Student: Which surface of the target, a bacterial L,D-transpeptidase family protein, does this 85-residue minibinder cover? Here are the sequences.

Target: MKKLNHLSRRDFLKLSSFTAAGMAFERFRKPFEITALPSNAIQIVRVAAKEIHLYKEPNYESDELGSYTRDELIYVYEKVTSPYGPVRNPRWYKVDGGFVHTAYLQPVETSLNEVSYHIPETGQLAEVTVPMTLSFLKDPFVEWKPLYRLYYQSVHWVREIGYGPNGQAYYGIKDDLLPIVYYVPAHHLRLIQPEELTPINAEVPPEKKSLMVNRTRQTVTAFEDGEAIFHSDVSTGIPYNKPGNNGISTITPLGDFNVNIKMPVRHMGNGNITADIFEYELPGVPWVSFFYKTGVAFHGTYWHDNYGTEMSRGCVNMKPEDAKWLFRWVMPESSHSERVKGGFGTFVQVVV

Starting binder: DDDDDDDGNGIYGLLLRMVKYAAEELLENQDSGSSSSAERDFEEAMKAVRDFAEQEPDHERLKRTVELSDQGDFEGLEDFLKSVL

Here is the predicted structure of the unmutated complex.
Amino acid sequence: MKKLNHLSRRDFLKLSSFTAAGMAFERFRKPFEITALPSNAIQIVRVAAKEIHLYKEPNYESDELGSYTRDELIYVYEKVTSPYGPVRNPRWYKVDGGFVHTAYLQPVETSLNEVSYHIPETGQLAEVTVPMTLSFLKDPFVEWKPLYRLYYQSVHWVREIGYGPNGQAYYGIKDDLLPIVYYVPAHHLRLIQPEELTPINAEVPPEKKSLMVNRTRQTVTAFEDGEAIFHSDVSTGIPYNKPGNNGISTITPLGDFNVNIKMPVRHMGNGNITADIFEYELPGVPWVSFFYKTGVAFHGTYWHDNYGTEMSRGCVNMKPEDAKWLFRWVMPESSHSERVKGGFGTFVQVVV
Amino acid sequence: DDDDDDDGNGIYGLLLRMVKYAAEELLENQDSGSSSSAERDFEEAMKAVRDFAEQEPDHERLKRTVELSDQGDFEGLEDFLKSVL
Repeated sequence: MKKLNHLSRRDFLKLSSFTAAGMAFERFRKPFEITALPSNAIQIVRVAAKEIHLYKEPNYESDELGSYTRDELIYVYEKVTSPYGPVRNPRWYKVDGGFVHTAYLQPVETSLNEVSYHIPETGQLAEVTVPMTLSFLKDPFVEWKPLYRLYYQSVHWVREIGYGPNGQAYYGIKDDLLPIVYYVPAHHLRLIQPEELTPINAEVPPEKKSLMVNRTRQTVTAFEDGEAIFHSDVSTGIPYNKPGNNGISTITPLGDFNVNIKMPVRHMGNGNITADIFEYELPGVPWVSFFYKTGVAFHGTYWHDNYGTEMSRGCVNMKPEDAKWLFRWVMPESSHSERVKGGFGTFVQVVV
Repeated sequence: DDDDDDDGNGIYGLLLRMVKYAAEELLENQDSGSSSSAERDFEEAMKAVRDFAEQEPDHERLKRTVELSDQGDFEGLEDFLKSVL
């Protein structure tokens, strides 16, 4: 017999008022049902920025025909390389009614997963396999409140399993920053198996592994004994000096470094417990490898697709699958059960 | 624009925030009689802090964090970290 837990209506309303969201029941619907693609569609993308614009041509100077807002899903019918740029990313999508630039459009899929009722005490890494899933805070006194939206390919630590209002299974995610647990429908998460995190090329002596980040080309290359074995387009820190907290430059630093901390999951942001999608909160940033004292790291990215152009405040943004490969390849060696692993690691050189 | 986590405190700030929240959870679990997962989370974060404190023995925040942890003074540890983060 499945058990139900409810947030109070009052606390549900408080959380909704923080987001200015209505009291509609859309939160209990299935907003991301598996839907067959139209016969000529090739992909679905999620809007990852507050707003993007629809254009008549694949050209920012062409007529603007409309817009899309965060988390809207768009069917893609053709991938287009525009002669009108942008130079650093000339990729556009043909969509219904016109063209959209790719920079803030995450390619997404929908895949539902078998539920596991056995969660290790050390925690279980899991990956989101739907475009977006809404998480909820469970409270002993009130109905469940919406919290963070968790996005495709984000990674999370599952610590619990429970049941929601409909008797469906929910995984409880332990946040890596805040001392809270939040719940998502269990079938939206794929449990990451230990075999997926085995070290890559562990027989290669650690001192023969090195990384080169080229800021001019916006690339990372991995070397084994001087031979390039992996290459990826990335996005490094923005080149104008807009300081973050404490006046720290956004430019990815030049020089010689070593990886020194790995975390498979990182909550980036201000640390607010809020359902407001306009607050800077990025839970489940995947496959983080730190190499510089100010917190500069390689990591997966679910909030843009503009690799080849500087985008970050210093980190090296990578496609999630590329960040995972890098995480598994670099030293220090970590296990599937470790939330943080420190140690002297793989050499990183950042050049222009 | 919103982007990467750039709190300005760097890697040590990251580790110390992990310790702060783990210590808070330990204190709450002592009140409720809850599980050992908070102890594991705390020890995992502190292992990283201890390693860096050995490399930089003059780093006052890391040093003080290790001292309070070794004393088992979780209330003092949480209070200290709130004051410096």

Tutor: Its helices lie across strands and loops of the target, covering a hydrophobic patch around Ile261, Met263, Phe290 and Val340 and a basic cluster of Arg159, Lys174 and Arg339. Its acidic N-terminal tail reaches toward target Arg313. Every structure and outcome here is computed, not measured.

Student: What does Asp3Trp do in the binder's tail?

Tutor: It is predicted to be tolerated. Asp3 lies against target Arg313, whereas tryptophan settles against Arg70 and Leu282. Exchanging partners brings no advantage, so the starting design remains the baseline, the best so far.

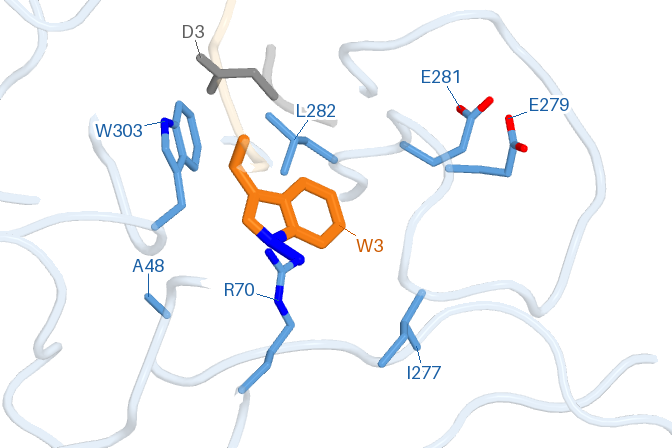
Asp3Trp near target Arg70, Leu282 and Trp303, with the old side chain gray, the new one orange and target residues blue. Only one of the repeated predictions is pictured each time, with dashes for its possible hydrogen bonds; only those that persist from model to model count as bonds in the text.

Student: And Asp4Glu, next door?

Tutor: Predicted binding is unchanged. Asp4 only grazes target residues such as Trp303 and Arg313, and the longer glutamate keeps the charge but finds no lasting partner.

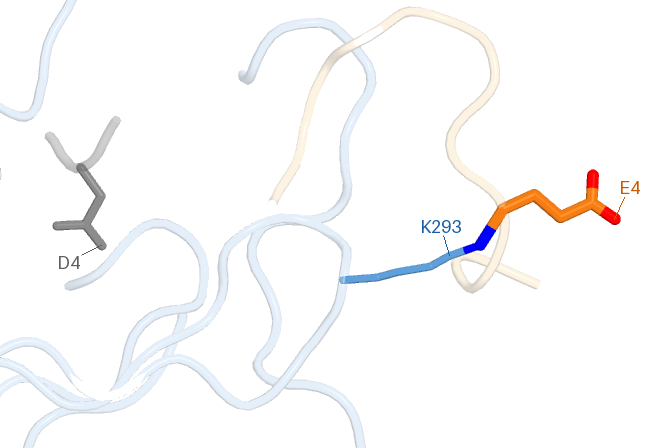
Asp4Glu, with target Lys293.

Student: What about Asp1Ser/Asp6Trp?

Tutor: The pair is predicted to be neutral. Neither tail position holds a stable contact with the target, before or after.

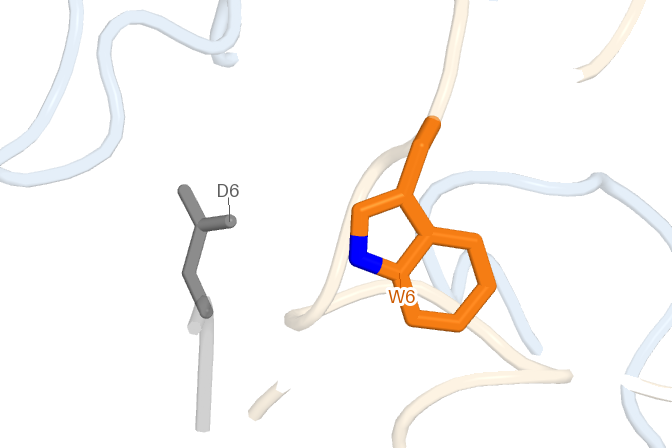
Asp6Trp, with no target residue close enough to draw.

Student: How does Ile11Lys fare in the binder's first helix?

Tutor: It is predicted to diminish binding sharply. Ile11 nestles against target Ile261, Phe290 and Lys293, and makes a backbone hydrogen bond with that lysine. With Lys11, the binder cannot be placed reliably. Putting a charge against hydrophobic side chains, beside another positive charge, is probably costly.

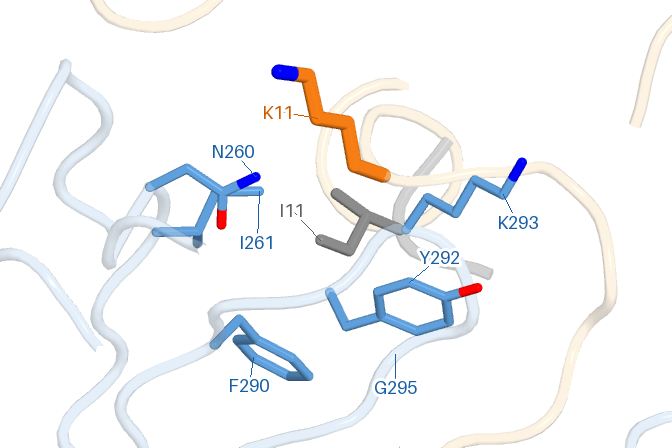
Ile11Lys among target Ile261, Phe290, Tyr292 and Lys293.

Student: What happens with Gly10Gln/Asp41Tyr?

Tutor: That round brings a large predicted loss. Gly10, in the loop before the first helix, only skims the target, while glutamine meets Ile248, Thr294 and the backbone of Lys293. In the second helix, Asp41 forms salt bridges with target Arg159, Lys174 and Arg339. Tyrosine gives these up, leaning on Arg339 and hydrogen-bonding to the Asp176 backbone. The binder shifts, and its Glu44 loses target Val340. Lost charge pairing or lost glycine flexibility could be responsible; the swaps aren't separated.

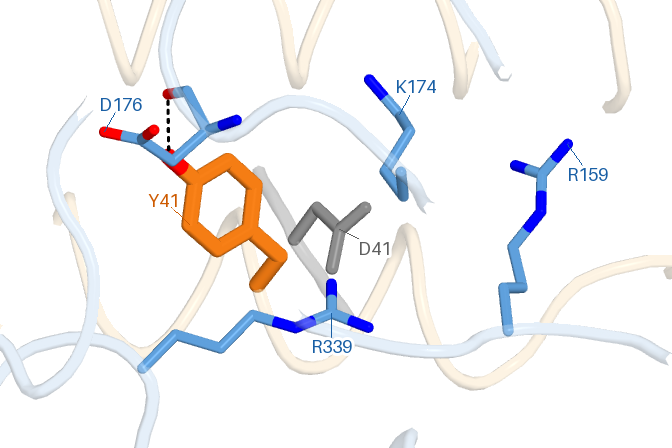
Asp41Tyr beside target Arg159, Lys174, Asp176 and Arg339.

Student: And Asp3Tyr/Ile11Tyr?

Tutor: Together they are predicted to be tolerated. Tyr3 lets go of target Arg313. Tyr11 preserves the isoleucine's contacts, reaches target Tyr292 and hydrogen-bonds to Asn260. This site apparently has room for an uncharged ring, though the baseline keeps isoleucine.

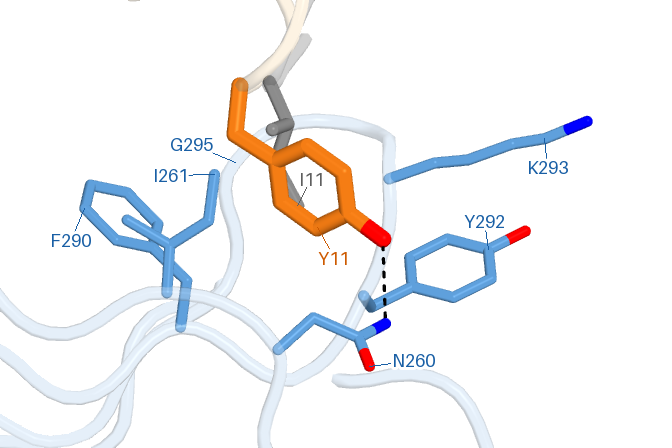
Ile11Tyr among target Asn260, Ile261, Phe290, Tyr292 and Lys293.

Student: Farther along the first helix, what about Tyr21Glu/Glu25Lys?

Tutor: The combination is predicted to be very damaging. Tyr21 rests on target Leu177, Leu178 and Pro179, while Glu25 pairs with Lys174. Afterward, Glu21 takes over that salt bridge but leaves the hydrophobic loop, and Lys25 has no partner. Binder Asp41 also loses Lys174, and Glu44 loses Val340. Removing the ring and adding positive charge near a basic cluster may both contribute.

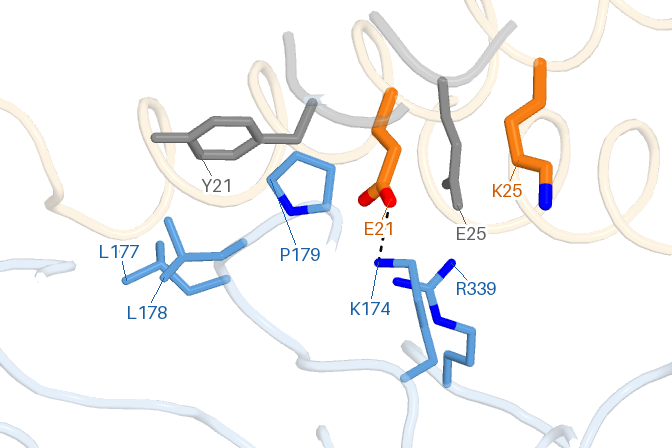
Tyr21Glu/Glu25Lys near target Lys174, Leu177, Leu178 and Pro179.

Student: What does Ala48Val do in the second helix?

Tutor: It is predicted to boost binding. Alanine makes no consistent contact, but valine reaches target Val340 and Gly342. Its extra methyl groups probably fill a gap at the edge of the hydrophobic patch. Val48 joins the baseline.

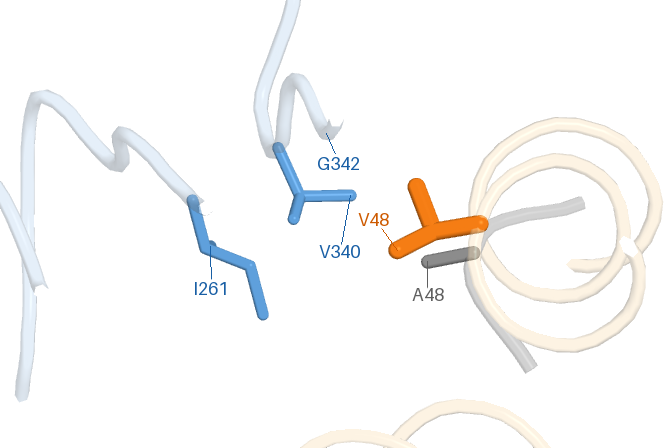
Ala48Val beside target Ile261, Val340 and Gly342.

Student: And Ser37Arg, earlier in that helix?

Tutor: There is no predicted change. Serine brushes target Glu121 and Arg159. Arginine lies against Arg159, where repulsion between like charges may offset the added contact.

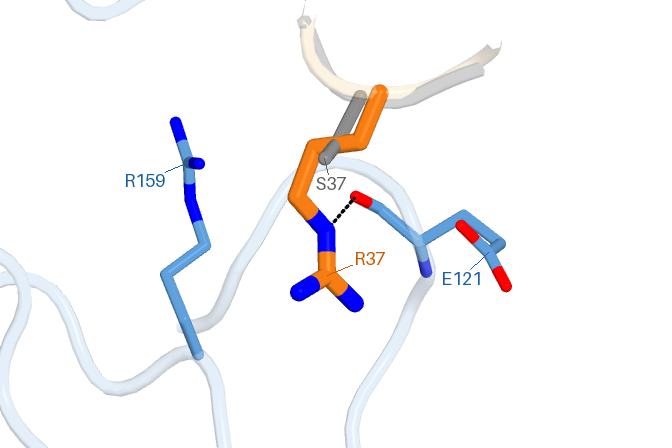
Ser37Arg near target Glu121 and Arg159.

Student: Back in the tail, how about Asp7Asn?

Tutor: It is predicted to be tolerated. Asp7 touches target Asn246 and the neutral asparagine doesn't, so that contact seems dispensable.

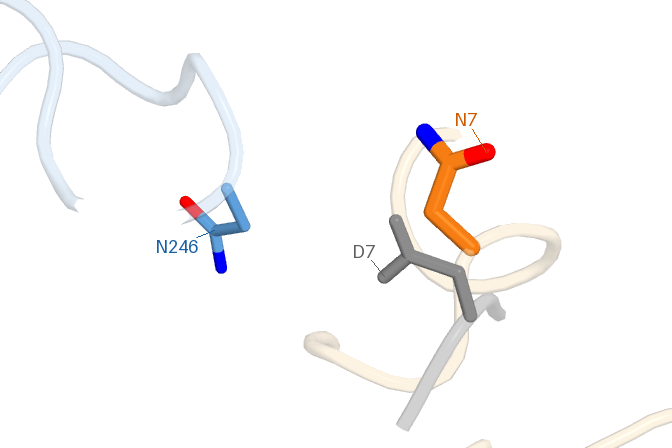
Asp7Asn near target Asn246.

Student: What comes of Asp6Glu/Asp51Trp?

Tutor: This round gives a predicted gain. Neither aspartate engages the target steadily. Glu6, being longer, reaches target Tyr280 and forms a salt bridge with Arg313. Trp51, in the second helix, lays its broad ring against target Gly343 and Phe344, extending the hydrophobic contact beyond binder Val48. Either or both could explain the result, and both enter the baseline.

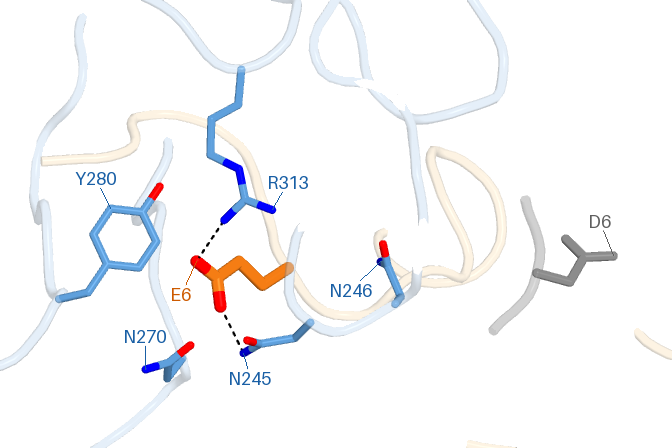
Asp6Glu near target Asn246, Tyr280 and Arg313.

Student: On that baseline, what about Asn9Arg/Ser37Arg?

Tutor: Predicted binding stays about level. Loop position 9 finds no regular partner with either side chain, and Arg37 again sits against target Arg159. The binder shifts and its Asp41 loses the bridge to Lys174, apparently without net cost.

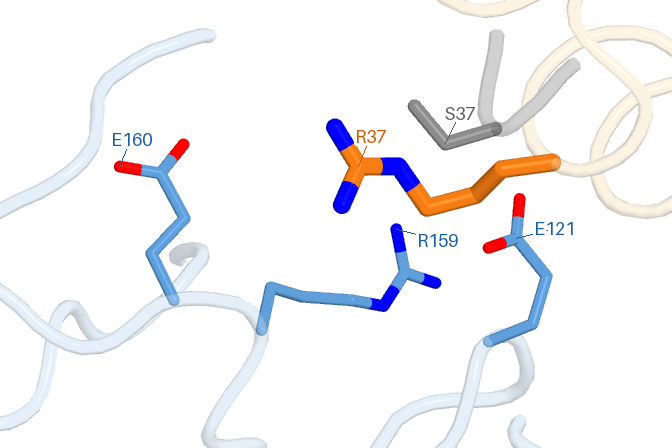
Ser37Arg near target Glu121, Arg159 and Glu160.

Student: And Leu15Met, in the first helix?

Tutor: That swap is predicted to be neutral. Leucine touches target Ile261, and methionine does too while stretching to Val340. Either hydrophobic side chain seems to suit the patch, and leucine stays.

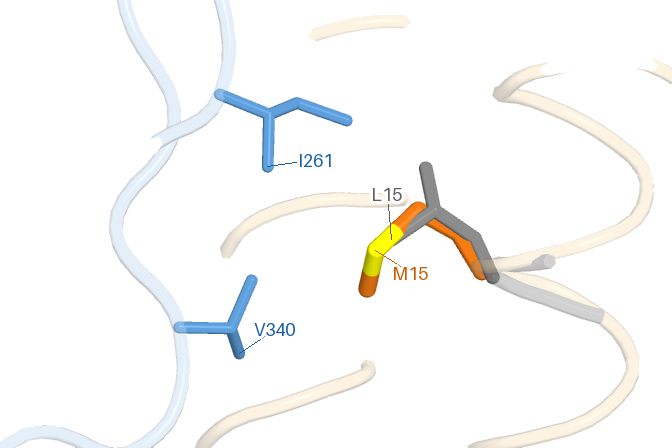
Leu15Met beside target Ile261 and Val340.

Student: What does Ser37Arg do alone on this baseline?

Tutor: It gives neither a predicted gain nor a loss. Unlike serine, arginine hydrogen-bonds to the backbone of target Glu121. But it still crowds the positive Arg159, and binder Asp41 loses Lys174, so the effects may cancel.

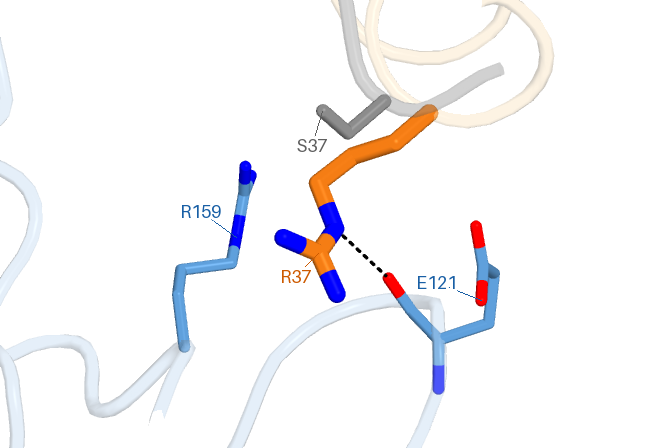
Ser37Arg with target Glu121 and Arg159.

Student: And Asn9Arg alone?

Tutor: It is predicted to be tolerated. Where asparagine has no firm contact, arginine hydrogen-bonds to target Asn245 and touches Asn246 and Ile248 as the binder shifts. The contacts don't explain why this brings no benefit.

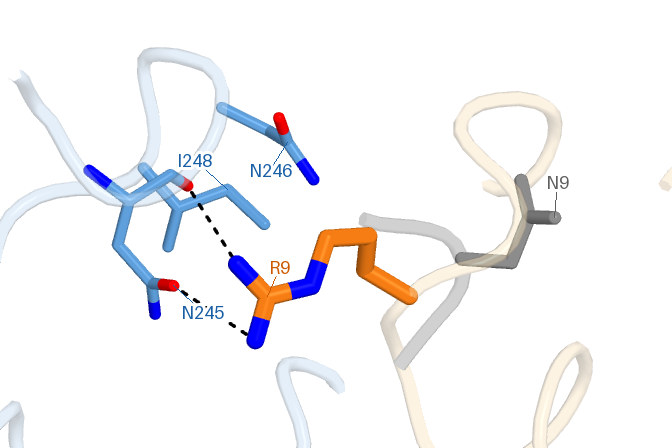
Asn9Arg beside target Asn245, Asn246 and Ile248.

Student: How about Glu28Arg, in the first helix?

Tutor: Binding is predicted to hold steady. Neither side chain engages the target, which probably explains why reversing the charge matters so little.

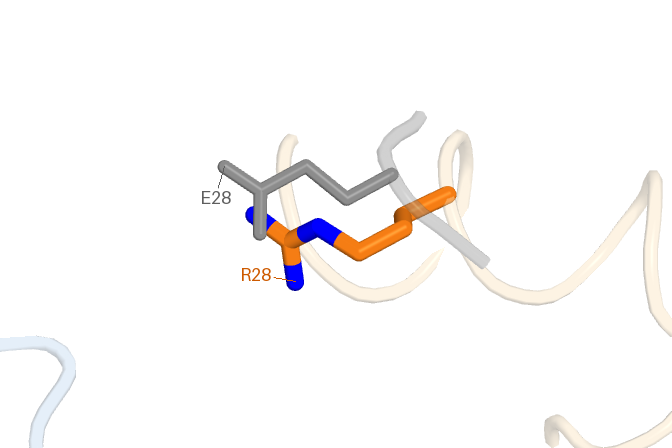
Glu28Arg, with no target residue within drawing range.

Student: What happens with Glu6Arg/Ser37Phe?

Tutor: The pair leaves predicted binding much as it is. Arg6 abandons target Tyr280 and Arg313 for a hydrogen bond to the Thr294 backbone. Phe37 covers far more than serine, including target Thr122, Trp157 and the basic cluster. The binder shifts, and its Asp41 loses Arg159 and Lys174 while its Glu25 gains Arg159. New contacts may simply compensate for lost ones, and neither swap is kept.

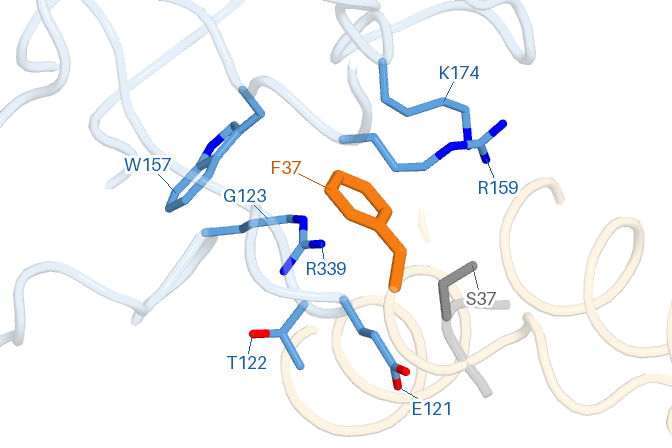
Ser37Phe among target Thr122, Trp157, Arg159, Lys174 and Arg339.

Student: Which design comes out best?

Tutor: The one carrying Asp6Glu/Ala48Val/Asp51Trp. It shows a large predicted gain over the start, and its interface is modelled with confidence.

Final binder: DDDDDEDGNGIYGLLLRMVKYAAEELLENQDSGSSSSAERDFEEAMKVVRWFAEQEPDHERLKRTVELSDQGDFEGLEDFLKSVL

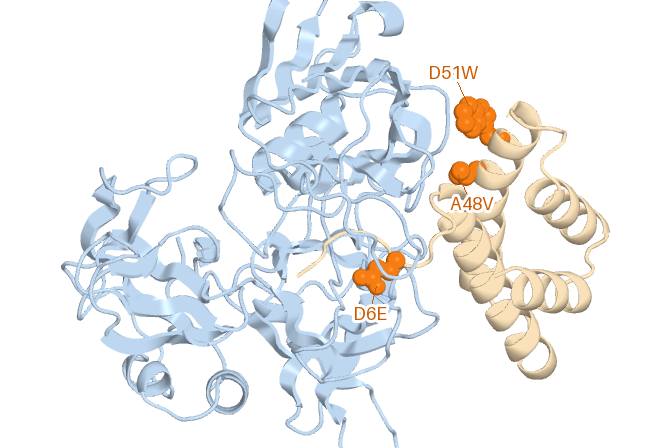
The final complex, with the target pale blue, the binder pale orange and the side chains of Asp6Glu/Ala48Val/Asp51Trp as orange spheres.

Student: So what does this target want from a binder?

Tutor: The predictions favor broad hydrophobic coverage with acidic residues alongside. Binder Ile11, Leu14, Leu15, Met18 and Phe52 cover the patch around target Ile261, Met263, Phe290 and Val340, with room for tyrosine at 11 or methionine at 15. Val48 extends that coverage and is the one swap with a predicted gain on its own. Trp51 continues it to target Phe344, sharing credit with Glu6, which pairs with target Arg313.

They also favor keeping binder Tyr21 on the target's Leu177 to Pro179 loop, and acidic Glu25 and Asp41 facing the basic cluster, although individual salt bridges can go without a predicted loss. The swaps tried at binder positions 1, 3, 4, 7, 9, 28 and 37 offer little, even when they add contacts. The predictions argue against lysine at 11 and against the pairs Gly10Gln/Asp41Tyr and Tyr21Glu/Glu25Lys, each of which removes an acid facing the basic cluster.